Designing a minibinder for a DUF4258 protein

The target is a DUF4258 domain-containing protein from Euryarchaeota, possibly just one domain of it. The binding site is mostly strands and loops, with a short stretch of helix, and mixes hydrophobic and charged side chains. Every structure and binding effect here is a computed estimate that experiments would have to confirm.

Target sequence: MEIYLTEHAKLRLKERNIELNEVVNIIKNPKMKFYDIRNRHLIAIGEREKKEGHYLIIAYDRVREGVEVVTVIDTSKSLEKIVSNRVNNARWIRL

Starting binder, 84 residues: QTPIEQIIDFIKSYADSSDPAAQQLIKALEKNKDSNTAKVKAGLKYAESVAKKASESENEDEVIRDILSVAVDVAEEFGLDLSQ

The predicted pose of the binder on its target:
């Protein structure tokens, strides 16, 4: 699986000290998956193994031979609250 | 079954149709269930093609994204407003 990063995603990984492998592993085996109907991206969410209590929220697209990562969010906030906000405000559809 | 109804079935096959965004999408499509515009026909043909590829080999995420994107494109023709 080829991994491509937008310039925005590259900056996010650098700013938050996120290894590309961490992103790849979550995309391959996410805790949760959604479709963002407004922005038309796939959403993968997973726990950070190196940073207890943190999640990565990864917005990505499928491309010809892999994925393109659009942005990554590192958060320690309650995942249930974030997800319910996005689902209840008609932004994400559970997959 | 009409082309619109078939597109709705694809949405239900791949997504949680109880979610508010899925309900908005389905409602927009149902209001126009008898529509058979060029965009509707093309959208259904594409969804069938993508679903066939999924059954042959592999990448469910690509299939899901493509089918839902087509469904949204068709629903926007009928006035679904996603700018909110």
């Amino acid at each position: 699986m080829e991994i491509y990063l937008t310039e925005h995603a590259k900056l996010r990984l650098k700013e938050r000290n996120i290894e590309l492998n961490e992103v790849v592993n979550i995309i391959k085996n996410p805790k949760m998956k959604f479709y963002d109907i407004r922005n038309r991206h796939l959403i993968a969410i997973g726990e950070r193994e190196k940073k207890e209590g943190h999640y990565l929220i990864i917005a990505y697209d499928r491309v010809r031979e892999g994925v393109e990562v659009v942005t990554v969010i590192d958060t320690s906030k309650s995942l249930e609250k974030i997800v319910s906000n996005r689902v209840n405000n008609a932004r994400w559809i559970r997959l | 079954q009409t082309p619109i109804e078939q597109i709705i079935d694809f949405i239900k096959s791949y997504a949680d149709s109880s979610d508010p965004a899925a309900q908005q999408l389905i409602k927009a499509l149902e209001k126009n269930k008898d529509s058979n515009t060029a965009k509707v026909k093309a959208g259904l043909k594409y969804a069938e093609s993508v679903a066939k590829k999924a059954s042959e080999s592999e990448n469910e995420d690509e299939v899901i994204r493509d089918i839902l994107s087509v469904a949204v494109d068709v629903a926007e023709e009928f006035g679904l407003d996603l700018s909110q």

The binder meets the site mainly through its fourth helix and the region where a loop enters its second helix. Each step makes substitutions in the binder and compares the variant with the parent sequence, meaning the best design so far.

Q: Hypothetically, would Y14Q+S69A make the binder worse or better at binding the target?

A: Worse, by prediction. Binder position 14 only grazes target L95 either way. S69 brushes target Y35 and R40, while alanine, lacking the hydroxyl, brushes only Y35. Elsewhere, binder N59 and D61 lose hydrogen bonds to target R62 and Y60, which such faint contacts do not readily explain. The starting design remains the parent sequence.

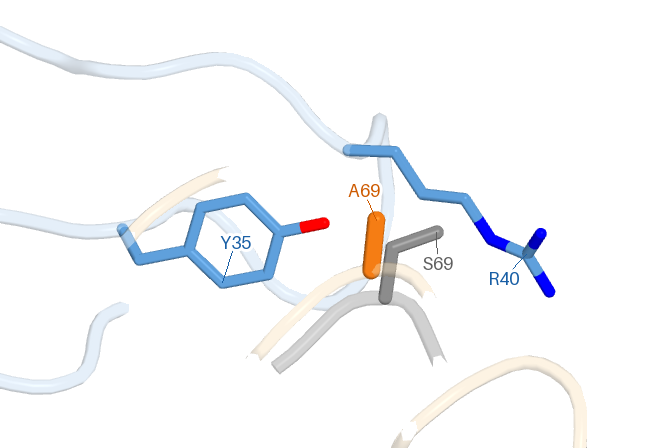
S69A near target Y35 and R40, with the old side chain gray, the new one orange and target residues blue. These views use one predicted model apiece and draw its polar contacts as dashes; the description keeps to bonds found in a majority of the models.

Q: How should D19M+D73G rank against the parent sequence in binding?

A: Below it, in the prediction. In the binder's loop, methionine still rests against target V87, I93 and R94, but lacks D19's hydrogen bond to the R94 backbone. On the fourth helix, glycine gives up D73's salt bridge with target R40. Either lost acid could be responsible, and neither substitution is kept.

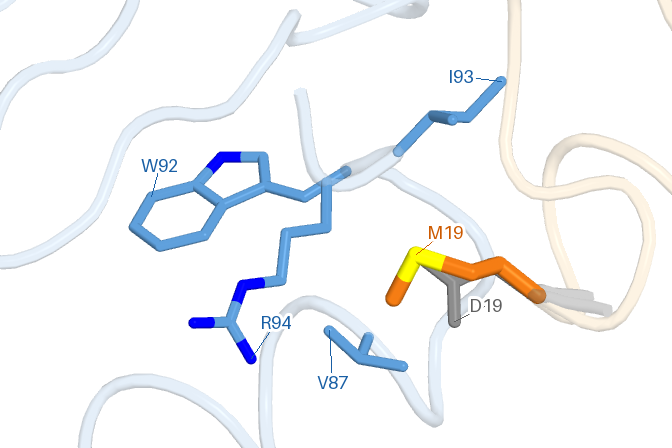
D19M with target V87, W92, I93 and R94.

Q: In which direction does Y14W+E76D push binding?

A: Sharply downward, as computed. The variant has no reliable bound arrangement, so its contacts are unknown. In the parent sequence, Y14 hardly reaches target L95, while E76 forms a salt bridge with target R40. Aspartate keeps the charge but may be too short, though the bulky tryptophan could also be at fault.

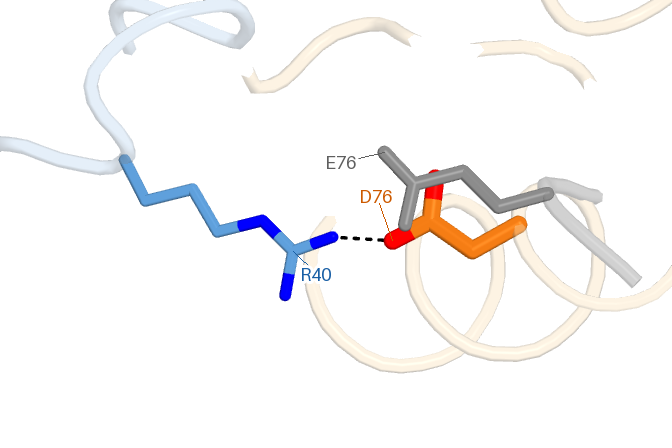
E76D beside target R40.

Q: Does A21I+D61F leave the target bound more firmly than the parent sequence does?

A: No, far less firmly by prediction, and the binder cannot be placed with confidence. Binder A21 nestles against target I37, A90 and I93, where isoleucine may not fit. Binder D61 forms a salt bridge with target K33 and a hydrogen bond with target Y60, and a phenyl ring can supply neither.

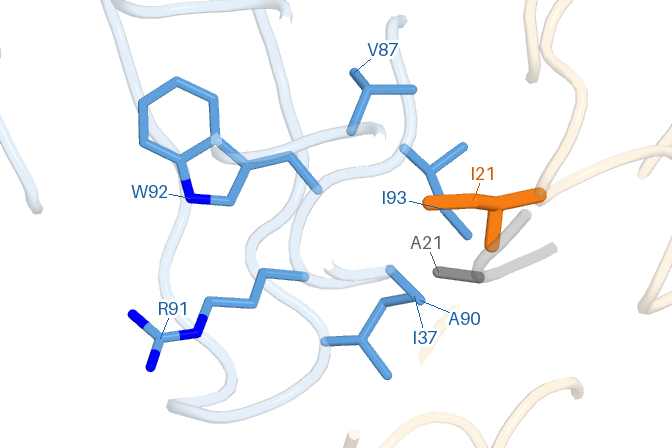
A21I among target I37, V87, A90 and I93.

Q: For binding, should we keep or toss P20S+D61A?

A: Toss it, as predicted binding is much worse. Binder P20, early in the second helix, lies against target V87 and A90, which serine only skims. Alanine at 61 touches target L95 but loses the links to K33 and Y60. A new salt bridge from binder E62 to target R62 evidently does not compensate.

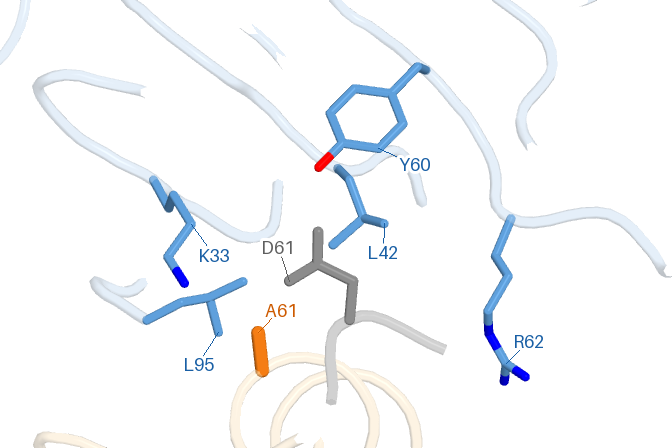
D61A with target K33, L42, Y60, R62 and L95.

Q: Is binding diminished in the D61V+L82N variant?

A: Yes, greatly in the prediction, with no trustworthy complex to inspect. Valine cannot reproduce the polar bonds of binder D61. Binder L82, in the tail, covers target I37 and makes a backbone hydrogen bond to R38. Asparagine could keep that bond, but is probably a poorer partner for the hydrophobic I37.

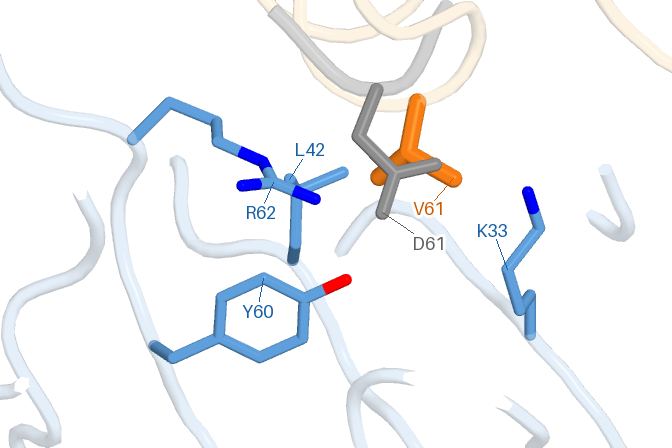
D61V overlaid on the parent complex, near target K33, L42, Y60 and R62.

Q: Would D19E+D61N make for a worse binder or a better one?

A: A much worse one is predicted. The longer glutamate at 19 keeps the hydrogen bond to target R94's backbone but no longer rests on V87, and binder D16 loses its hold on R94. Asparagine at 61 only grazes target K33 and L95. It resembles aspartate in shape, so the missing charge may matter, although the pair cannot be separated.

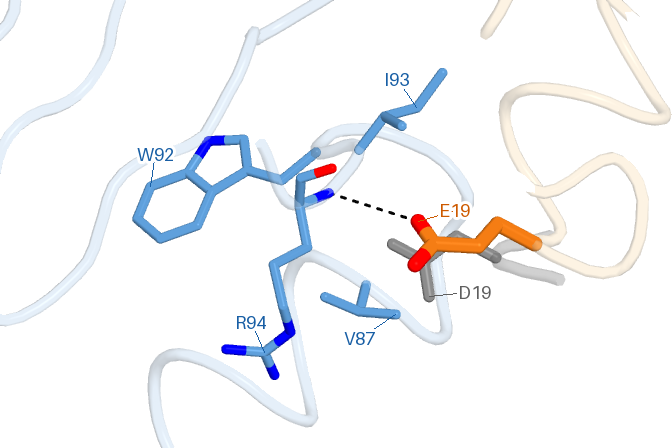
D19E with target V87, W92, I93 and R94.

Q: Where does A15S+A21I rank in binding relative to the parent sequence?

A: Far below it, as modelled, with no dependable placement. Binder A15 is a loop residue that lightly touches target I93, R94 and L95. A21I has now fared badly with different partners, which suggests crowding against target I37, A90 and I93 without clearing the serine of blame.

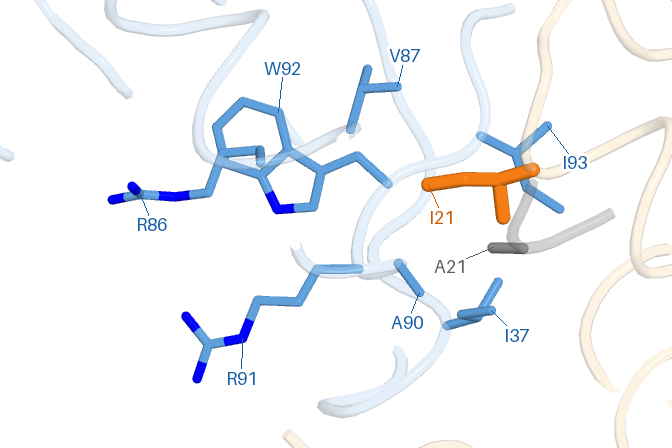
A21I with target I37, R86, V87, A90 and I93.

Q: Which way does A21K+E76M move binding?

A: Steeply downward, by prediction. Lysine touches the same target residues as A21, but its binder neighbors D19 and P20 lose target V87, and A22 loses I93, as though the longer side chain props the surfaces apart. Uncharged methionine at 76 also forfeits the salt bridge with target R40.

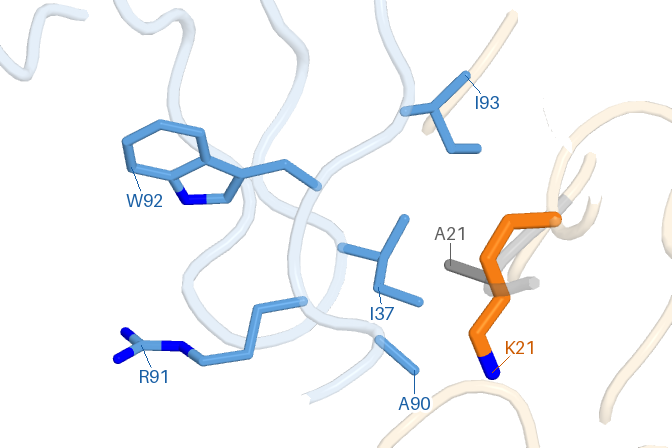
A21K against target I37, A90, R91, W92 and I93.

Q: Is the target held more firmly with A15G+N59D than with the parent sequence?

A: Yes, more firmly in the prediction. In the loop before the binder's fourth helix, N59's hydrogen bond to target R62 becomes a salt bridge, a plausible benefit of putting an acid beside arginine. Glycine at 15 keeps alanine's light contacts and might let its loop settle more easily. The credit cannot be divided, and both enter the parent sequence.

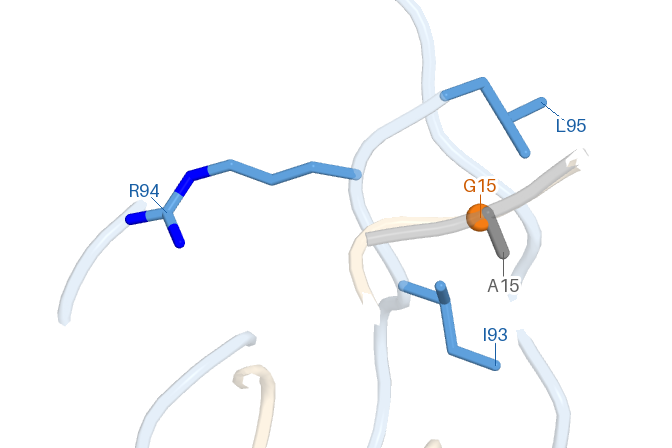
A15G beside target I93, R94 and L95.

Q: Is G15W+D61Q one to keep or to toss, where binding is concerned?

A: Toss it, since computed binding falls a long way and no convincing complex emerges. Tryptophan puts the largest side chain where glycine skirts target I93, R94 and L95. Glutamine at binder position 61 is longer than aspartate and has no charge to pair with target K33. The parent sequence stands.

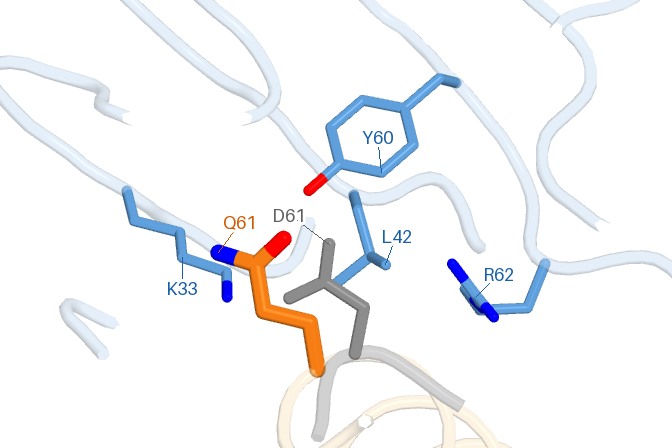
D61Q overlaid on the parent complex, near target K33, L42, Y60 and R62.

Q: Does P20F+A22V diminish binding?

A: Yes, a severe drop is predicted, and the binder's position is uncertain. Binder P20 fits against target V87 and A90, and A22 against I93. The replacements are hydrophobic but larger, so they may crowd this patch. Proline also suits the start of a helix, and losing it could alter the local shape.

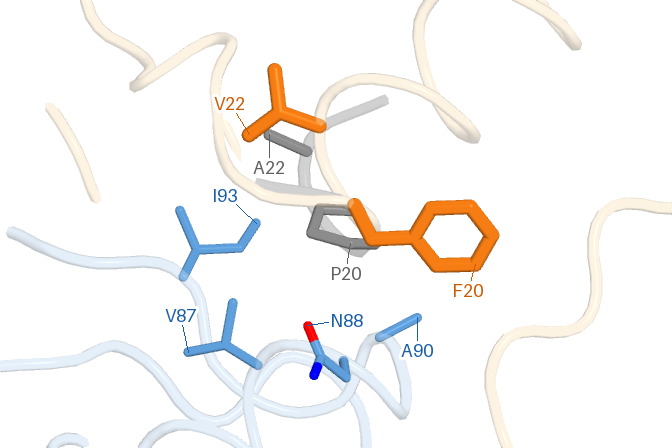
P20F+A22V with target V87, N88, A90 and I93.

Q: Would the binder do worse or better against the target with P20W+R65N?

A: Worse, as computed. Tryptophan only brushes target A90 and R91, losing proline's fit on V87, and binder D19 loses a salt bridge it makes with target R94 in the parent sequence. On the fourth helix, R65 lies against target L42 and R62, whereas the shorter asparagine makes only glancing contacts. Both substitutions are dropped.

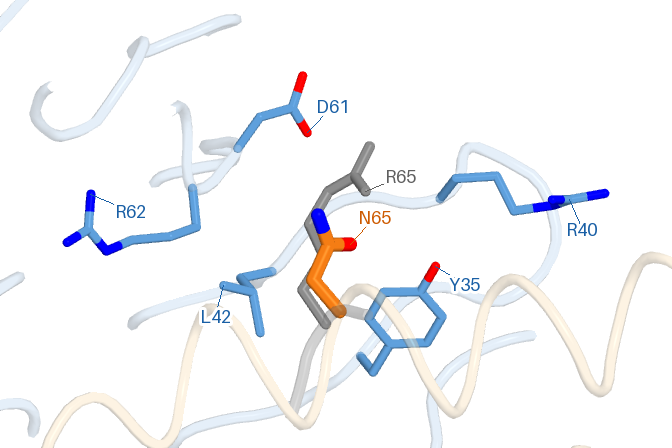
R65N with target Y35, R40, L42, D61 and R62.

Q: How does P20I+R65L rank beside the parent sequence for binding?

A: Far below it in the prediction, with no credible bound arrangement. Isoleucine replaces the compact ring that meets target V87 and A90. Leucine at binder position 65 might suit target L42, but offers no polar group to nearby R62. Which substitution does more harm is unresolved.

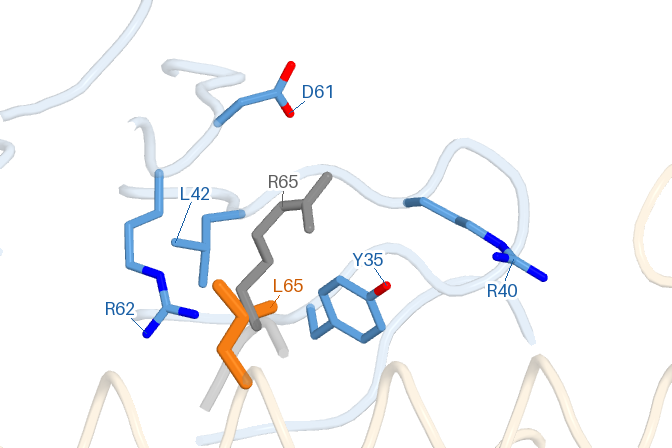
R65L with target Y35, R40, L42, D61 and R62.

Q: In which direction does D19E+D61S shift binding?

A: Strongly downward, by prediction. Glutamate at 19 again loses target V87, along with the salt bridge to R94, and binder D16 again lets go of R94. Serine at 61 makes a hydrogen bond to target K33, but the salt bridge and the bond to Y60 are gone. Similar charge or polarity appears insufficient at these positions.

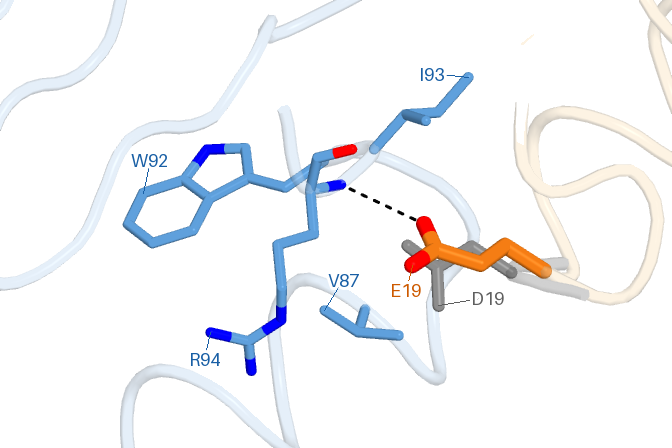
D19E near target V87, W92, I93 and R94.

Q: Does R65Q+L68F give a firmer grip on the target than the parent sequence has?

A: Yes, a firmer one is predicted. Binder L68 rests on target Y35, and the larger phenylalanine spans Y35, I93 and L95. Glutamine at 65 lies against target D61 and R62 and forms a hydrogen bond to the R62 backbone. Since asparagine and leucine also remove the positive charge, in variants that fared worse, glutamine's reach and polarity may matter more. Neither substitution is tested alone, and both join the parent sequence.

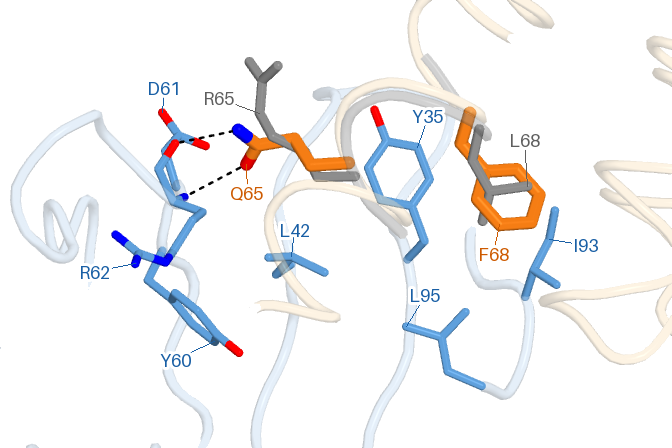
R65Q+L68F with target Y35, L42, D61, R62, I93 and L95.

Q: Should Y46K+A51L be kept or tossed for the sake of binding?

A: Kept, because predicted binding improves. Both positions lie in the binder's third helix and make no consistent contact with the target before or after. The contacts do not explain the gain, though an effect on the binder's own fold is possible. This variant becomes the parent sequence.

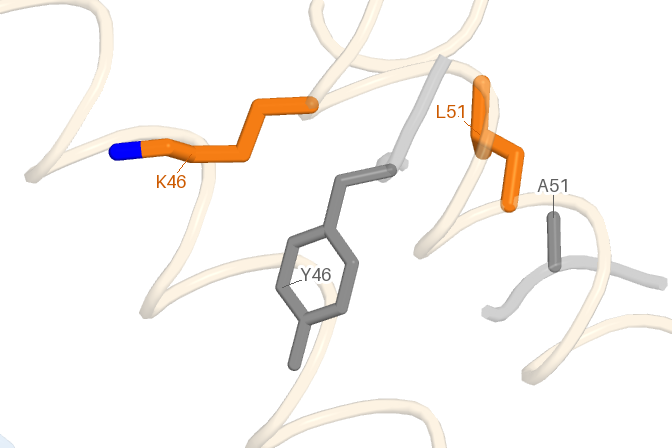
Y46K+A51L with the old binder overlaid on the new complex and no target residue close enough to draw.

Q: Is binding weakened in the D19Y+A21H variant?

A: Yes, greatly, as modelled. Tyrosine reaches target F34 but gives up D19's hydrogen bond and salt bridge with R94. Histidine bonds to the backbone of target V87 but loses A21's fit on A90 and I93, and binder P20 comes away from V87 and A90. The new contacts apparently cannot replace the old, and the parent sequence stands.

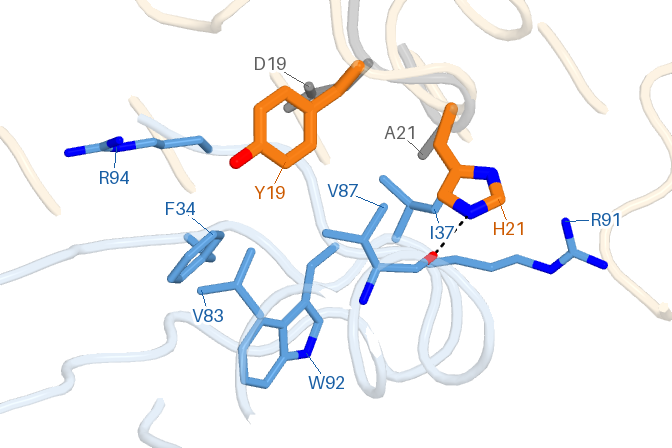
D19Y+A21H with target F34, I37, V87, R91 and R94.

The best design carries A15G+Y46K+A51L+N59D+R65Q+L68F. It is predicted to bind far better than the starting binder, and its interface is modelled with confidence.

Final sequence: QTPIEQIIDFIKSYGDSSDPAAQQLIKALEKNKDSNTAKVKAGLKKAESVLKKASESEDEDEVIQDIFSVAVDVAEEFGLDLSQ

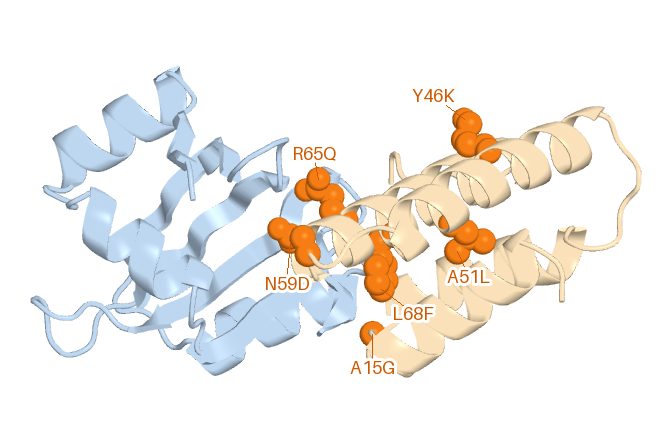
The final complex, with the target pale blue, the binder pale orange and side chains that differ from the start as orange spheres.

What does this target want from a binder? Because substitutions come in pairs, each preference is an inference. The predictions favor acids facing the target's basic residues: binder D16 and D19 at R94, D59 at R62, D61 at K33, and D73 and E76 at R40. Exact fit seems to matter, since every variant replacing binder D19, D61 or E76 is predicted to bind worse, even those that conserve the charge.

The predictions also favor compact binder residues, P20, A21 and A22, against target I37, V87, A90 and I93, with glycine at 15 nearby. There is room for an aromatic ring at binder position 68, across target Y35, I93 and L95, and for glutamine at 65, reaching the target R62 backbone. Hydrophobic binder residues I64, V72 and L82 complete the contact with target L95 and I37. The changes the predictions advise against are added bulk at binder positions 15 and 20 to 22, and removing or resizing the interface acids.